# Mutations in a Minibinder Against a Four-Helix Bundle Protein

The target was a four-helix bundle protein from the Patescibacteria group.

Target sequence: MQSFKELIVWQRAMELVREVYKASAKLPNTEMYGLTNQMRRCAVSIPSNIAEGRKRGTQRDFTQFLRIADGSAAELETQILLACDLYQVKEFERSKELLSEVQKMLGAIIRTFSLQAASYKLPARKKQHA

Starting binder sequence: DRERIRRRFRRRAQELLESGLQGEAFFANLDAFARDVLGLSSDQIFDLYEEVIAEDPDFFERR

The two are predicted to dock like this:
């Protein structure tokens, strides 16, 4: 039985969290309970939701949790852009690279499993004349 | 041995894509191959899809 820890997307998301913690440490201390806290919570949410989805055991549940992780990734992307704009920091370049990789993996997995799940359903009959 | 299973899965997927199979028919055939020929459980098939996608995110979209 494989655990969620063997998922490559989870491993990459864990690397992203570590990089976000390192980069956000460069923000002013006035952001400790503001933007820095929000960024770190969003970053942690990504691998957390991947793990929860895998533990639930169905492709449908996995896909739903991956969509939540993908939402957190978009939120984190926005927060990184804000941090760079507001503080002119350059420490987020590795975080941006990892985030892009994770987002590409999440999108591809979500789309593939959504198409796969549809393969077990017959299309509903269309009413052509009401 | 896992590498051999992954290679067979990927090869079968490529054969199905080259034959022109798409959508529901593609996945039904590939999943049946993985289950019936490779003897894989649902969990193993799930992880195999993730591994192939992680190596090449465009794999199942390539034509």
């Amino acid at each position: 039985m494989q655990s969620f820890k063997e998922l490559i997307v989870w491993q990459r998301a864990m690397e992203l969290v570590r990089e976000v913690y390192k980069a956000s440490a460069k923000l002013p201390n006035t952001e400790m309970y503001g933007l820095t806290n929000q960024m770190r919570r969003c970053a942690v949410s990504i691998p957390s939701n991947i793990a929860e989805g895998r533990k639930r055991g169905t492709q449908r549940d996995f896909t739903q949790f991956l969509r939540i992780a993908d939402g957190s990734a978009a939120e984190l992307e926005t927060q990184i852009l804000l941090a760079c704009d507001l503080y002119q920091v350059k420490e987020f370049e590795r975080s941006k690279e990892l985030l892009s990789e994770v987002q590409k993996m999440l999108g591809a997995i979500i789309r593939t499993f959504s198409l796969q799940a549809a393969s077990y359903k017959l299309p509903a009959r269309k009413k052509q004349h009401a | 041995d896992r590498e051999r299973i992954r290679r067979r899965f990927r090869r079968r997927a490529q054969e199905l894509l080259e034959s022109g199979l798409q959508g529901e028919a593609f996945f039904a055939n590939l999943d049946a191959f993985a289950r019936d020929v490779l003897g894989l459980s649902s969990d193993q098939i799930f992880d195999l899809y993730e591994e192939v996608i992680a190596e090449d995110p465009d794999f199942f979209e390539r034509r």

All structures and binding outcomes described here were predicted computationally, not measured.

## 1. E24D+D47S+I53F+A54Q

In the starting binder, Glu24 touched target Ser119, Asp47 formed a salt bridge with target Arg54, Ile53 lay against target Ala108, Ile109 and Thr112, and Ala54 met target Ile8. Once mutated, the binder was predicted to grip more loosely than the parent sequence. It could not be placed reliably on the target, so the cause remained unclear.

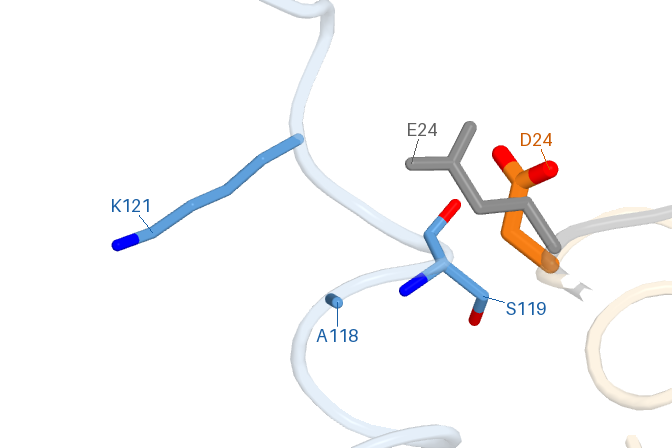
E24D overlaid on the parent pose, with the old side chain gray, the new one orange, and target Ala118, Ser119 and Lys121 blue. Each close-up shows one of several predicted models, with close polar atoms joined by dashes; the description keeps to bonds found in a majority of the models.

## 2. E24K+F27M+D47A+E61I

Besides Glu24 and Asp47, this variant replaced Phe27, which rested on target Thr112, Leu115 and Gln116, and Glu61, which paired with target Arg111. The combination impaired predicted binding and gave no dependable structure. Removing the acidic partners of two target arginines may have contributed.

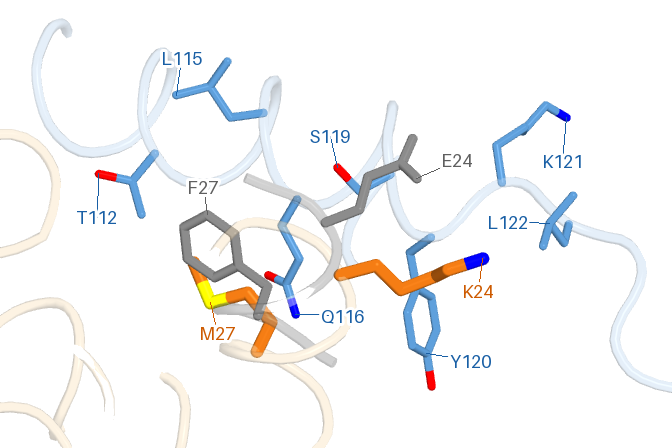
F27M and E24K near target Thr112, Leu115, Gln116 and Ser119.

## 3. A28D+S41T+D43E+Y49I

Binder Ala28 and Ser41 had no persistent contacts, whereas Asp43 paired with target Arg54 and Tyr49 lay on target Thr112 and Phe113. The computed effect was to weaken binding. The binding geometry was uncertain, and no single mutation could be blamed.

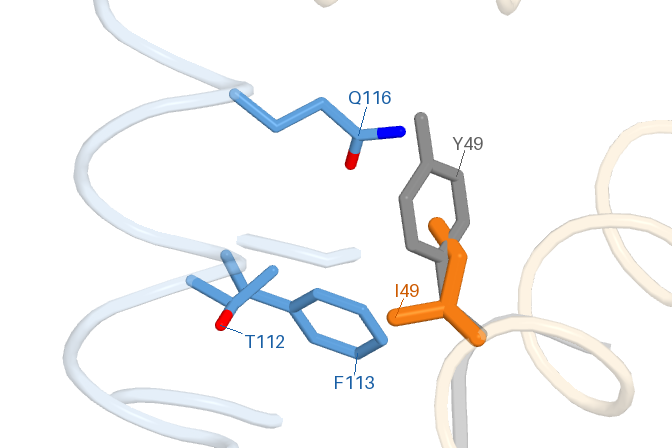
Y49I overlaid on the parent pose, near target Thr112, Phe113 and Gln116.

## 4. E50D+P57K

Binder Glu50 hydrogen-bonded to the backbone of target Ile8 and Val9, and loop residue Pro57 touched target Lys104. The modelled interface after mutation was plausibly less stable, with no well-defined arrangement. The shorter aspartate may have fallen short of that backbone, and lysine may have repelled target Lys104.

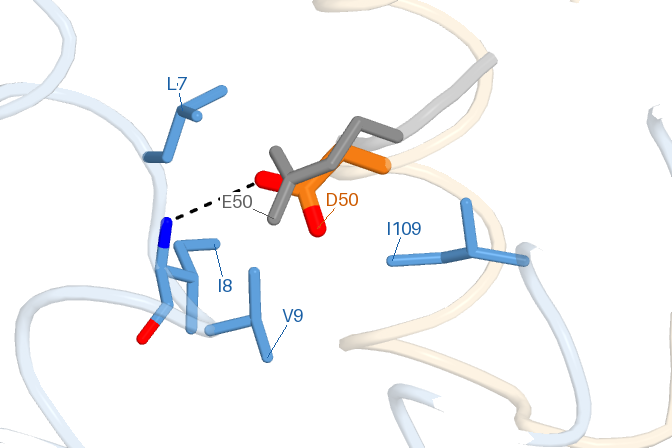
E50D near target Leu7, Ile8, Val9 and Ile109.

## 5. A28R+F46M

Ala28, in binder helix 2, had no regular partner, while Phe46, in helix 3, sat among target Arg54, Gln59, Phe62 and Phe113. With both replaced, the binder was predicted to grip far more tightly, and it became the parent sequence.

Arg28 reached target Tyr120, and Met46 exchanged target Arg54 for Thr58 while keeping its other neighbours. Binder Arg2 gained a salt bridge to target Glu6 and Tyr49 a hydrogen bond to target Gln116, although Glu61 lost its packing against target Arg111. Flexible methionine may have fitted this partly aromatic site better than a rigid ring, but neither mutation was tested alone.

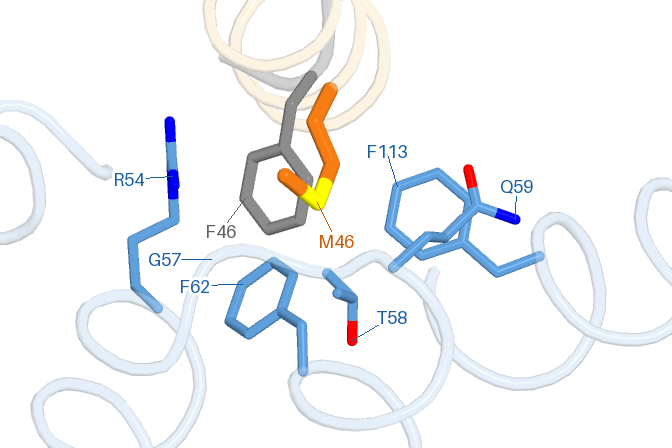
F46M among target Arg54, Thr58, Gln59, Phe62 and Phe113.

## 6. E24M+F27T+E61Y

Binder Glu24 touched target Ser119 and Leu122, Phe27 covered target Thr112, Leu115 and Gln116, and Glu61 paired with target Arg111. These mutations greatly impaired predicted binding, and no credible complex emerged. Losing the ring and the salt bridge together was a possible cause.

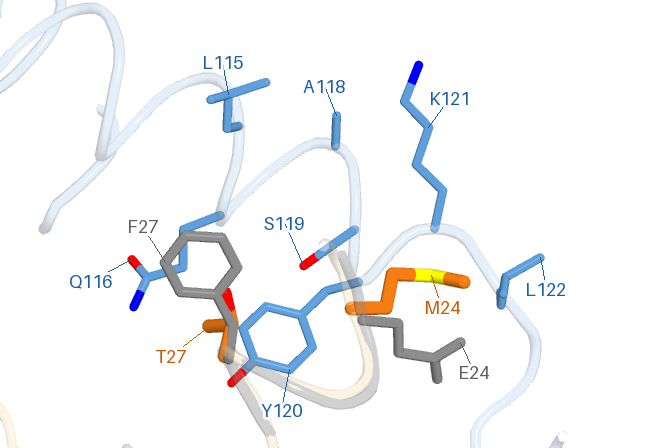
F27T and E24M overlaid on the parent pose, near target Leu115, Gln116, Ser119 and Leu122.

## 7. D31N

Asp31, in binder helix 2, hydrogen-bonded to target Gln116 and Tyr120. The predicted effect of D31N was to strengthen binding, and the mutation was carried forward. Asn31 kept only the bond to target Gln116, so the contacts did not explain the gain. A neutral amide may have been less costly to remove from water than a carboxylate.

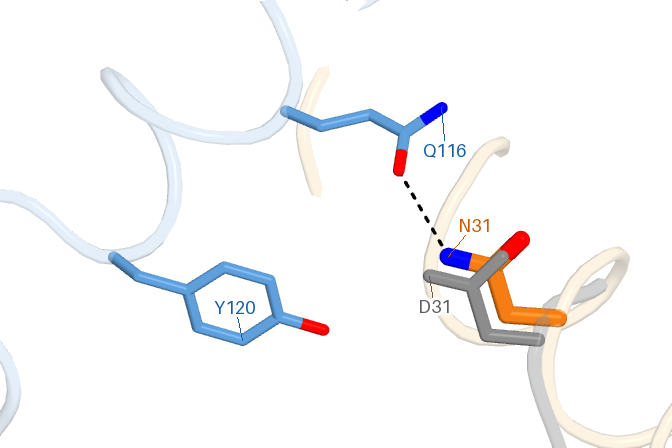
D31N beside target Gln116 and Tyr120.

## 8. E24A+D43N

Binder Glu24 touched target Ser119, and Asp43 held target Arg54 through packing, a salt bridge and a backbone hydrogen bond. The resulting interface was modelled as less stable. Ala24 still met target Ser119 and Met46 gained contact with target Arg54, but Asn43 only grazed target Arg54 and Gly57. Losing the polar links to that arginine probably mattered in this background.

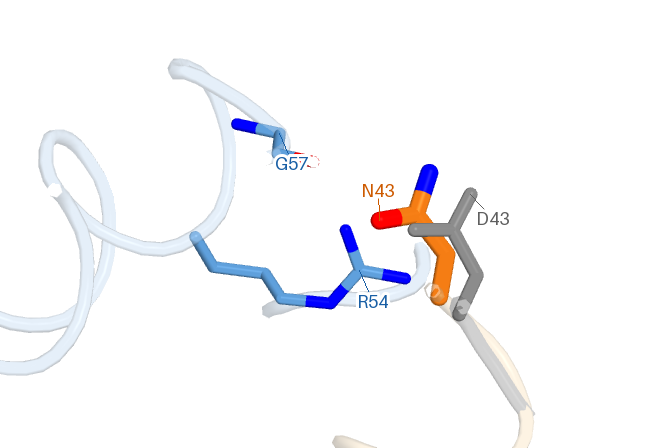
D43N beside target Arg54 and Gly57.

## 9. R2K+E24L+F27H+Y49K

Binder Arg2 paired with target Glu6, Glu24 touched target Ser119, and Phe27 and Tyr49 together covered target Thr112, Phe113, Leu115 and Gln116. Once these were changed, the binder was expected to grip far more loosely.

Lys2 lost the salt bridge, while Leu24 stayed on target Ser119. His27 retained only target Gln116, and Lys49 touched target Phe113 and hydrogen-bonded to Gln116. Reduced coverage of target Thr112 and Leu115, with no new packing in return, may have explained the decline.

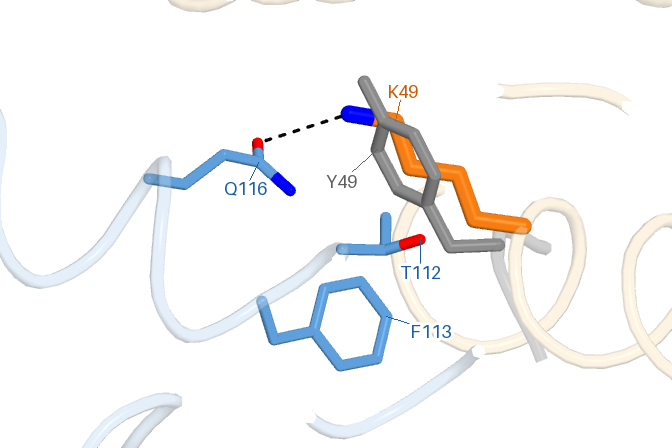
Y49K near target Thr112, Phe113 and Gln116.

## 10. M46A+E50D+A54E+E61A

Binder Met46 contacted target Thr58, Gln59, Phe62 and Phe113, and Glu50 lay along target Leu7 to Val9. Ala54 met target Ile8 and Met105, and Glu61 paired with target Arg111. This set severely impaired computed binding and left the binder's position unresolved. Shortening central side chains and placing a charge beside nonpolar residues were both plausible penalties.

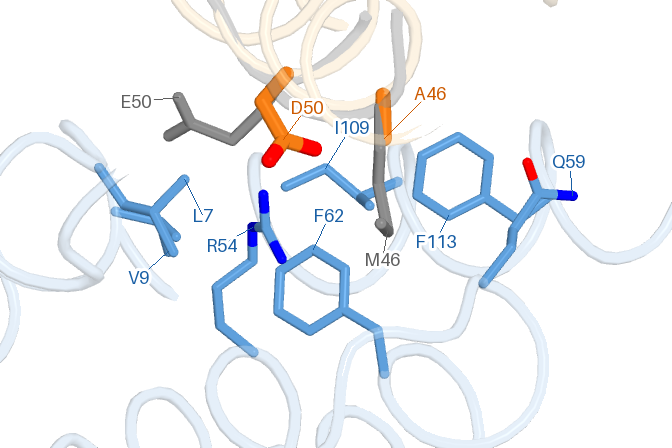
E50D and M46A overlaid on the parent pose, near target Leu7, Val9, Phe62 and Phe113.

## 11. R2A+M46A+Y49F+E51A

Binder Arg2 paired with target Glu6, Met46 adjoined target Phe62 and Phe113, Tyr49 hydrogen-bonded to target Gln116, and Glu51 brushed target Ile8. The predicted effect was much weaker binding, without a trustworthy structure. Sharing M46A with variant 10 suggested, but did not establish, that alanine was too small there.

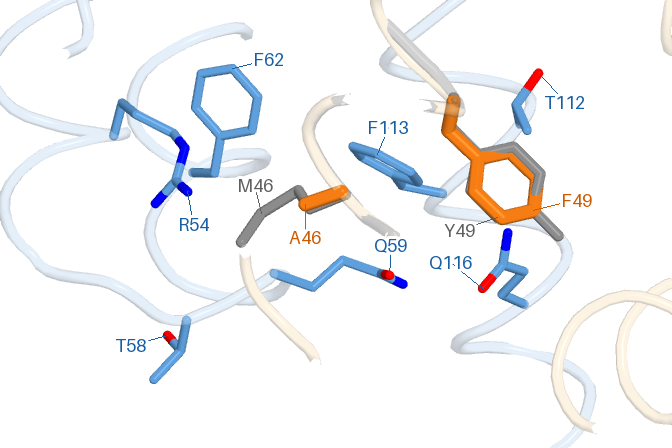
M46A and Y49F overlaid on the parent pose, near target Gln59, Phe62, Phe113 and Gln116.

## 12. G23K+F27S+D43E

Binder Gly23 had no lasting contact, Phe27 covered target Thr112, Leu115 and Gln116, and Asp43 engaged target Arg54. The interface after mutation was predicted to be far less stable.

Lys23 skimmed target Leu115, Ser27 reached only target Gln116, and Glu43 kept the salt bridge but not the backbone hydrogen bond. Binder Ile53 and Ala54 also lost target Thr112 and Met105, respectively, suggesting that packing had loosened beyond the mutated sites.

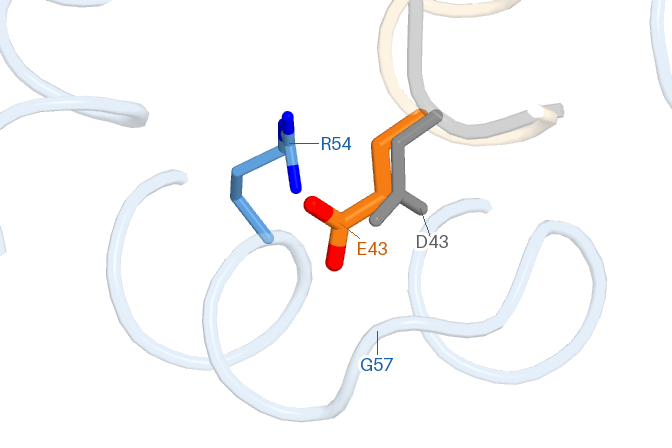
D43E beside target Arg54 and Gly57.

## 13. E24A+F27Q+Y49K+E50M

Binder Glu24, Phe27 and Tyr49 lined the target helix from Thr112 to Ser119, while Glu50 hydrogen-bonded to the backbone of target Ile8 and Val9. With these mutations, the binder was predicted to grip more tightly, and it became the parent sequence.

Met50 gave up those hydrogen bonds and settled against target Leu7, Phe62, Ile109 and Phe113. Ala24 grazed target Leu115, Gln27 met target Leu115 and Gln116, and Lys49 touched target Phe113. Binder Arg2 lost its salt bridge, and Met46 lost target Thr58 and Phe62. Since E24A and Y49K had appeared in poorer variants, hydrophobic burial of Met50 was an attractive explanation, although its contribution was not isolated.

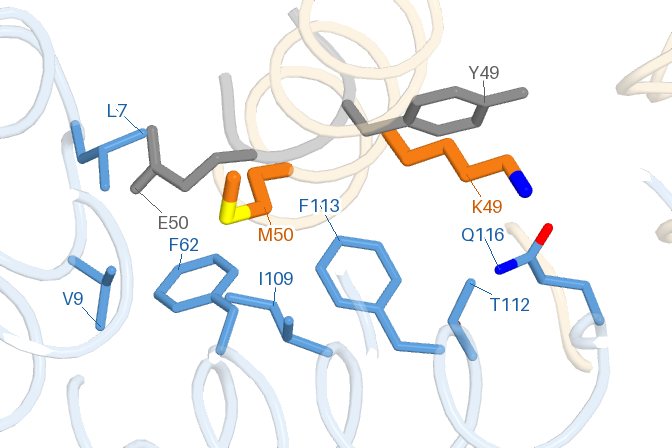
E50M and Y49K near target Leu7, Phe62, Ile109 and Phe113.

## 14. F26V+D43N+L48A

Binder Phe26 and Leu48 made no consistent target contact, and Asp43 now only brushed target Arg54 and Gly57. The combination improved predicted binding and was retained. Asn43 rested against target Arg54, and binder Phe60 gained contact with target Thr112.

Unlike in variant 8, Asp43 had no salt bridge to lose. Val26 and Ala48 stayed off the target but may have altered how the binder's helices settled together.

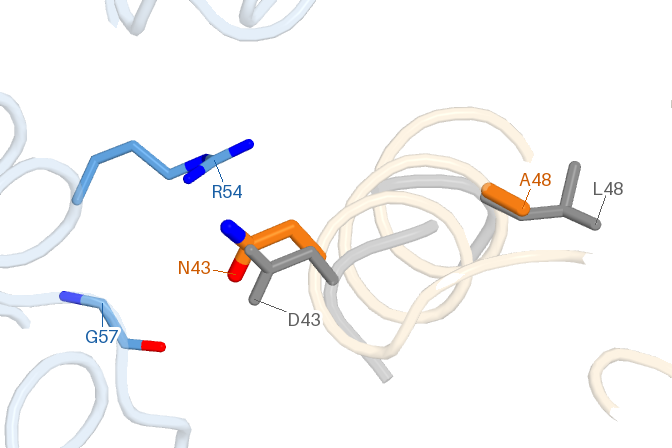
D43N and L48A, with target Arg54 and Gly57.

## 15. R28V+N43K+D58E

Binder Arg28 by now lacked a steady target partner, as did Asp58, while Asn43 lay against target Arg54. The computed effect was to weaken binding. Val28 reached target Ser119 and Lys49 hydrogen-bonded to target Gln116, but Lys43 placed a positive charge beside target Arg54. Repulsion probably outweighed the added contacts.

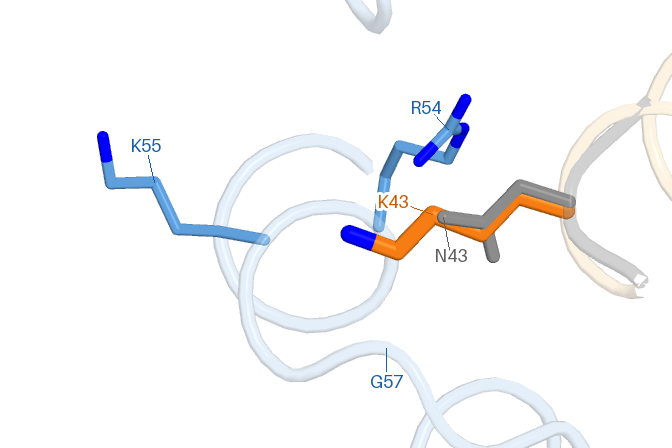
N43K near target Arg54, Lys55 and Gly57.

## 16. A25M+D47N+P57A+E61K

Binder Ala25 had no stable contact, Pro57 touched target Lys104, and Asp47 and Glu61 paired with target Arg54 and Arg111, respectively. The mutated interface was predicted to be far less stable, with no reliable docking geometry. Removing both salt bridges and reversing a charge near target Arg111 was a likely cause.

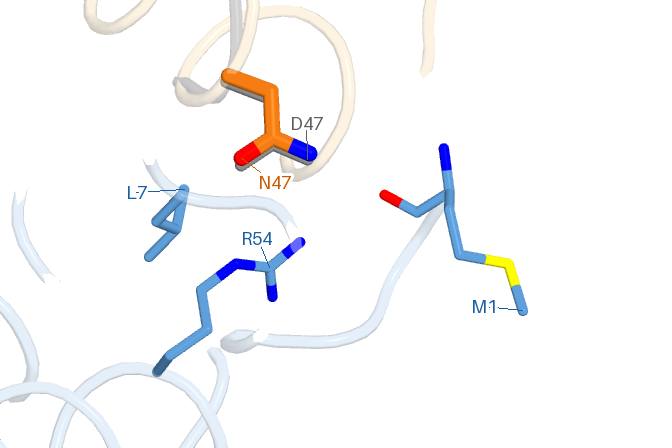
D47N overlaid on the parent pose, near target Met1, Leu7 and Arg54.

## Final design and target preferences

Variant 14 was the best design, with predicted binding far stronger than at the start and a confidently modelled interface. It carried E24A+F26V+F27Q+A28R+D31N+D43N+F46M+L48A+Y49K+E50M.

Final binder sequence: DRERIRRRFRRRAQELLESGLQGAAVQRNLNAFARDVLGLSSNQIMDAKMEVIAEDPDFFERR

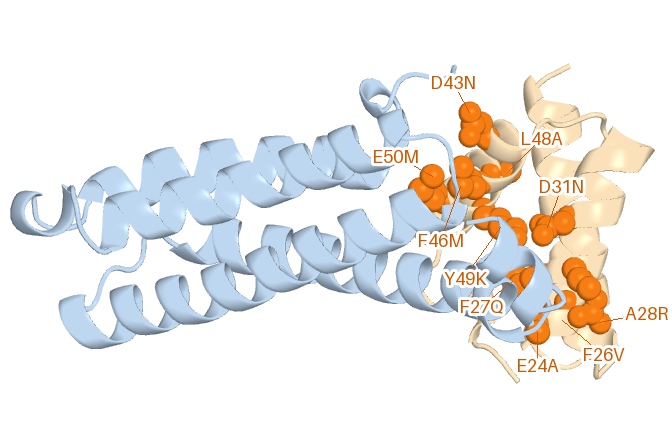
The final complex, with the target pale blue, the binder pale orange and mutated side chains as orange spheres.

The predictions favored an interface carried by binder helix 3. Flexible hydrophobic side chains suited its centre, with Met46 on target Gln59 and Phe113, and Met50 on target Leu7, Phe62, Ile109 and Phe113. Binder Lys49, Ile53 and Ala54 extended the packing to target Phe113, Ala108 and Ile8, respectively, and loop residues Pro57 and Phe60 covered target Lys104 and Thr112.

Around this centre, the favored design paired binder Asp47, Glu61 and Arg2 with target Arg54, Arg111 and Glu6, the last bridge having returned in the final model. Asparagine was preferred to aspartate at binder position 31, facing target Gln116, the only preference isolated by a single mutation. Asparagine also suited position 43 once the salt bridge there was gone.

The predictions disfavored combinations containing alanine at binder position 46, aspartate at 50, lysine at 43, or loss of the acids at 47 and 61. Replacing the binder's aromatic residues at 27 and 49 was favorable only in the variant that also added hydrophobic packing at position 50.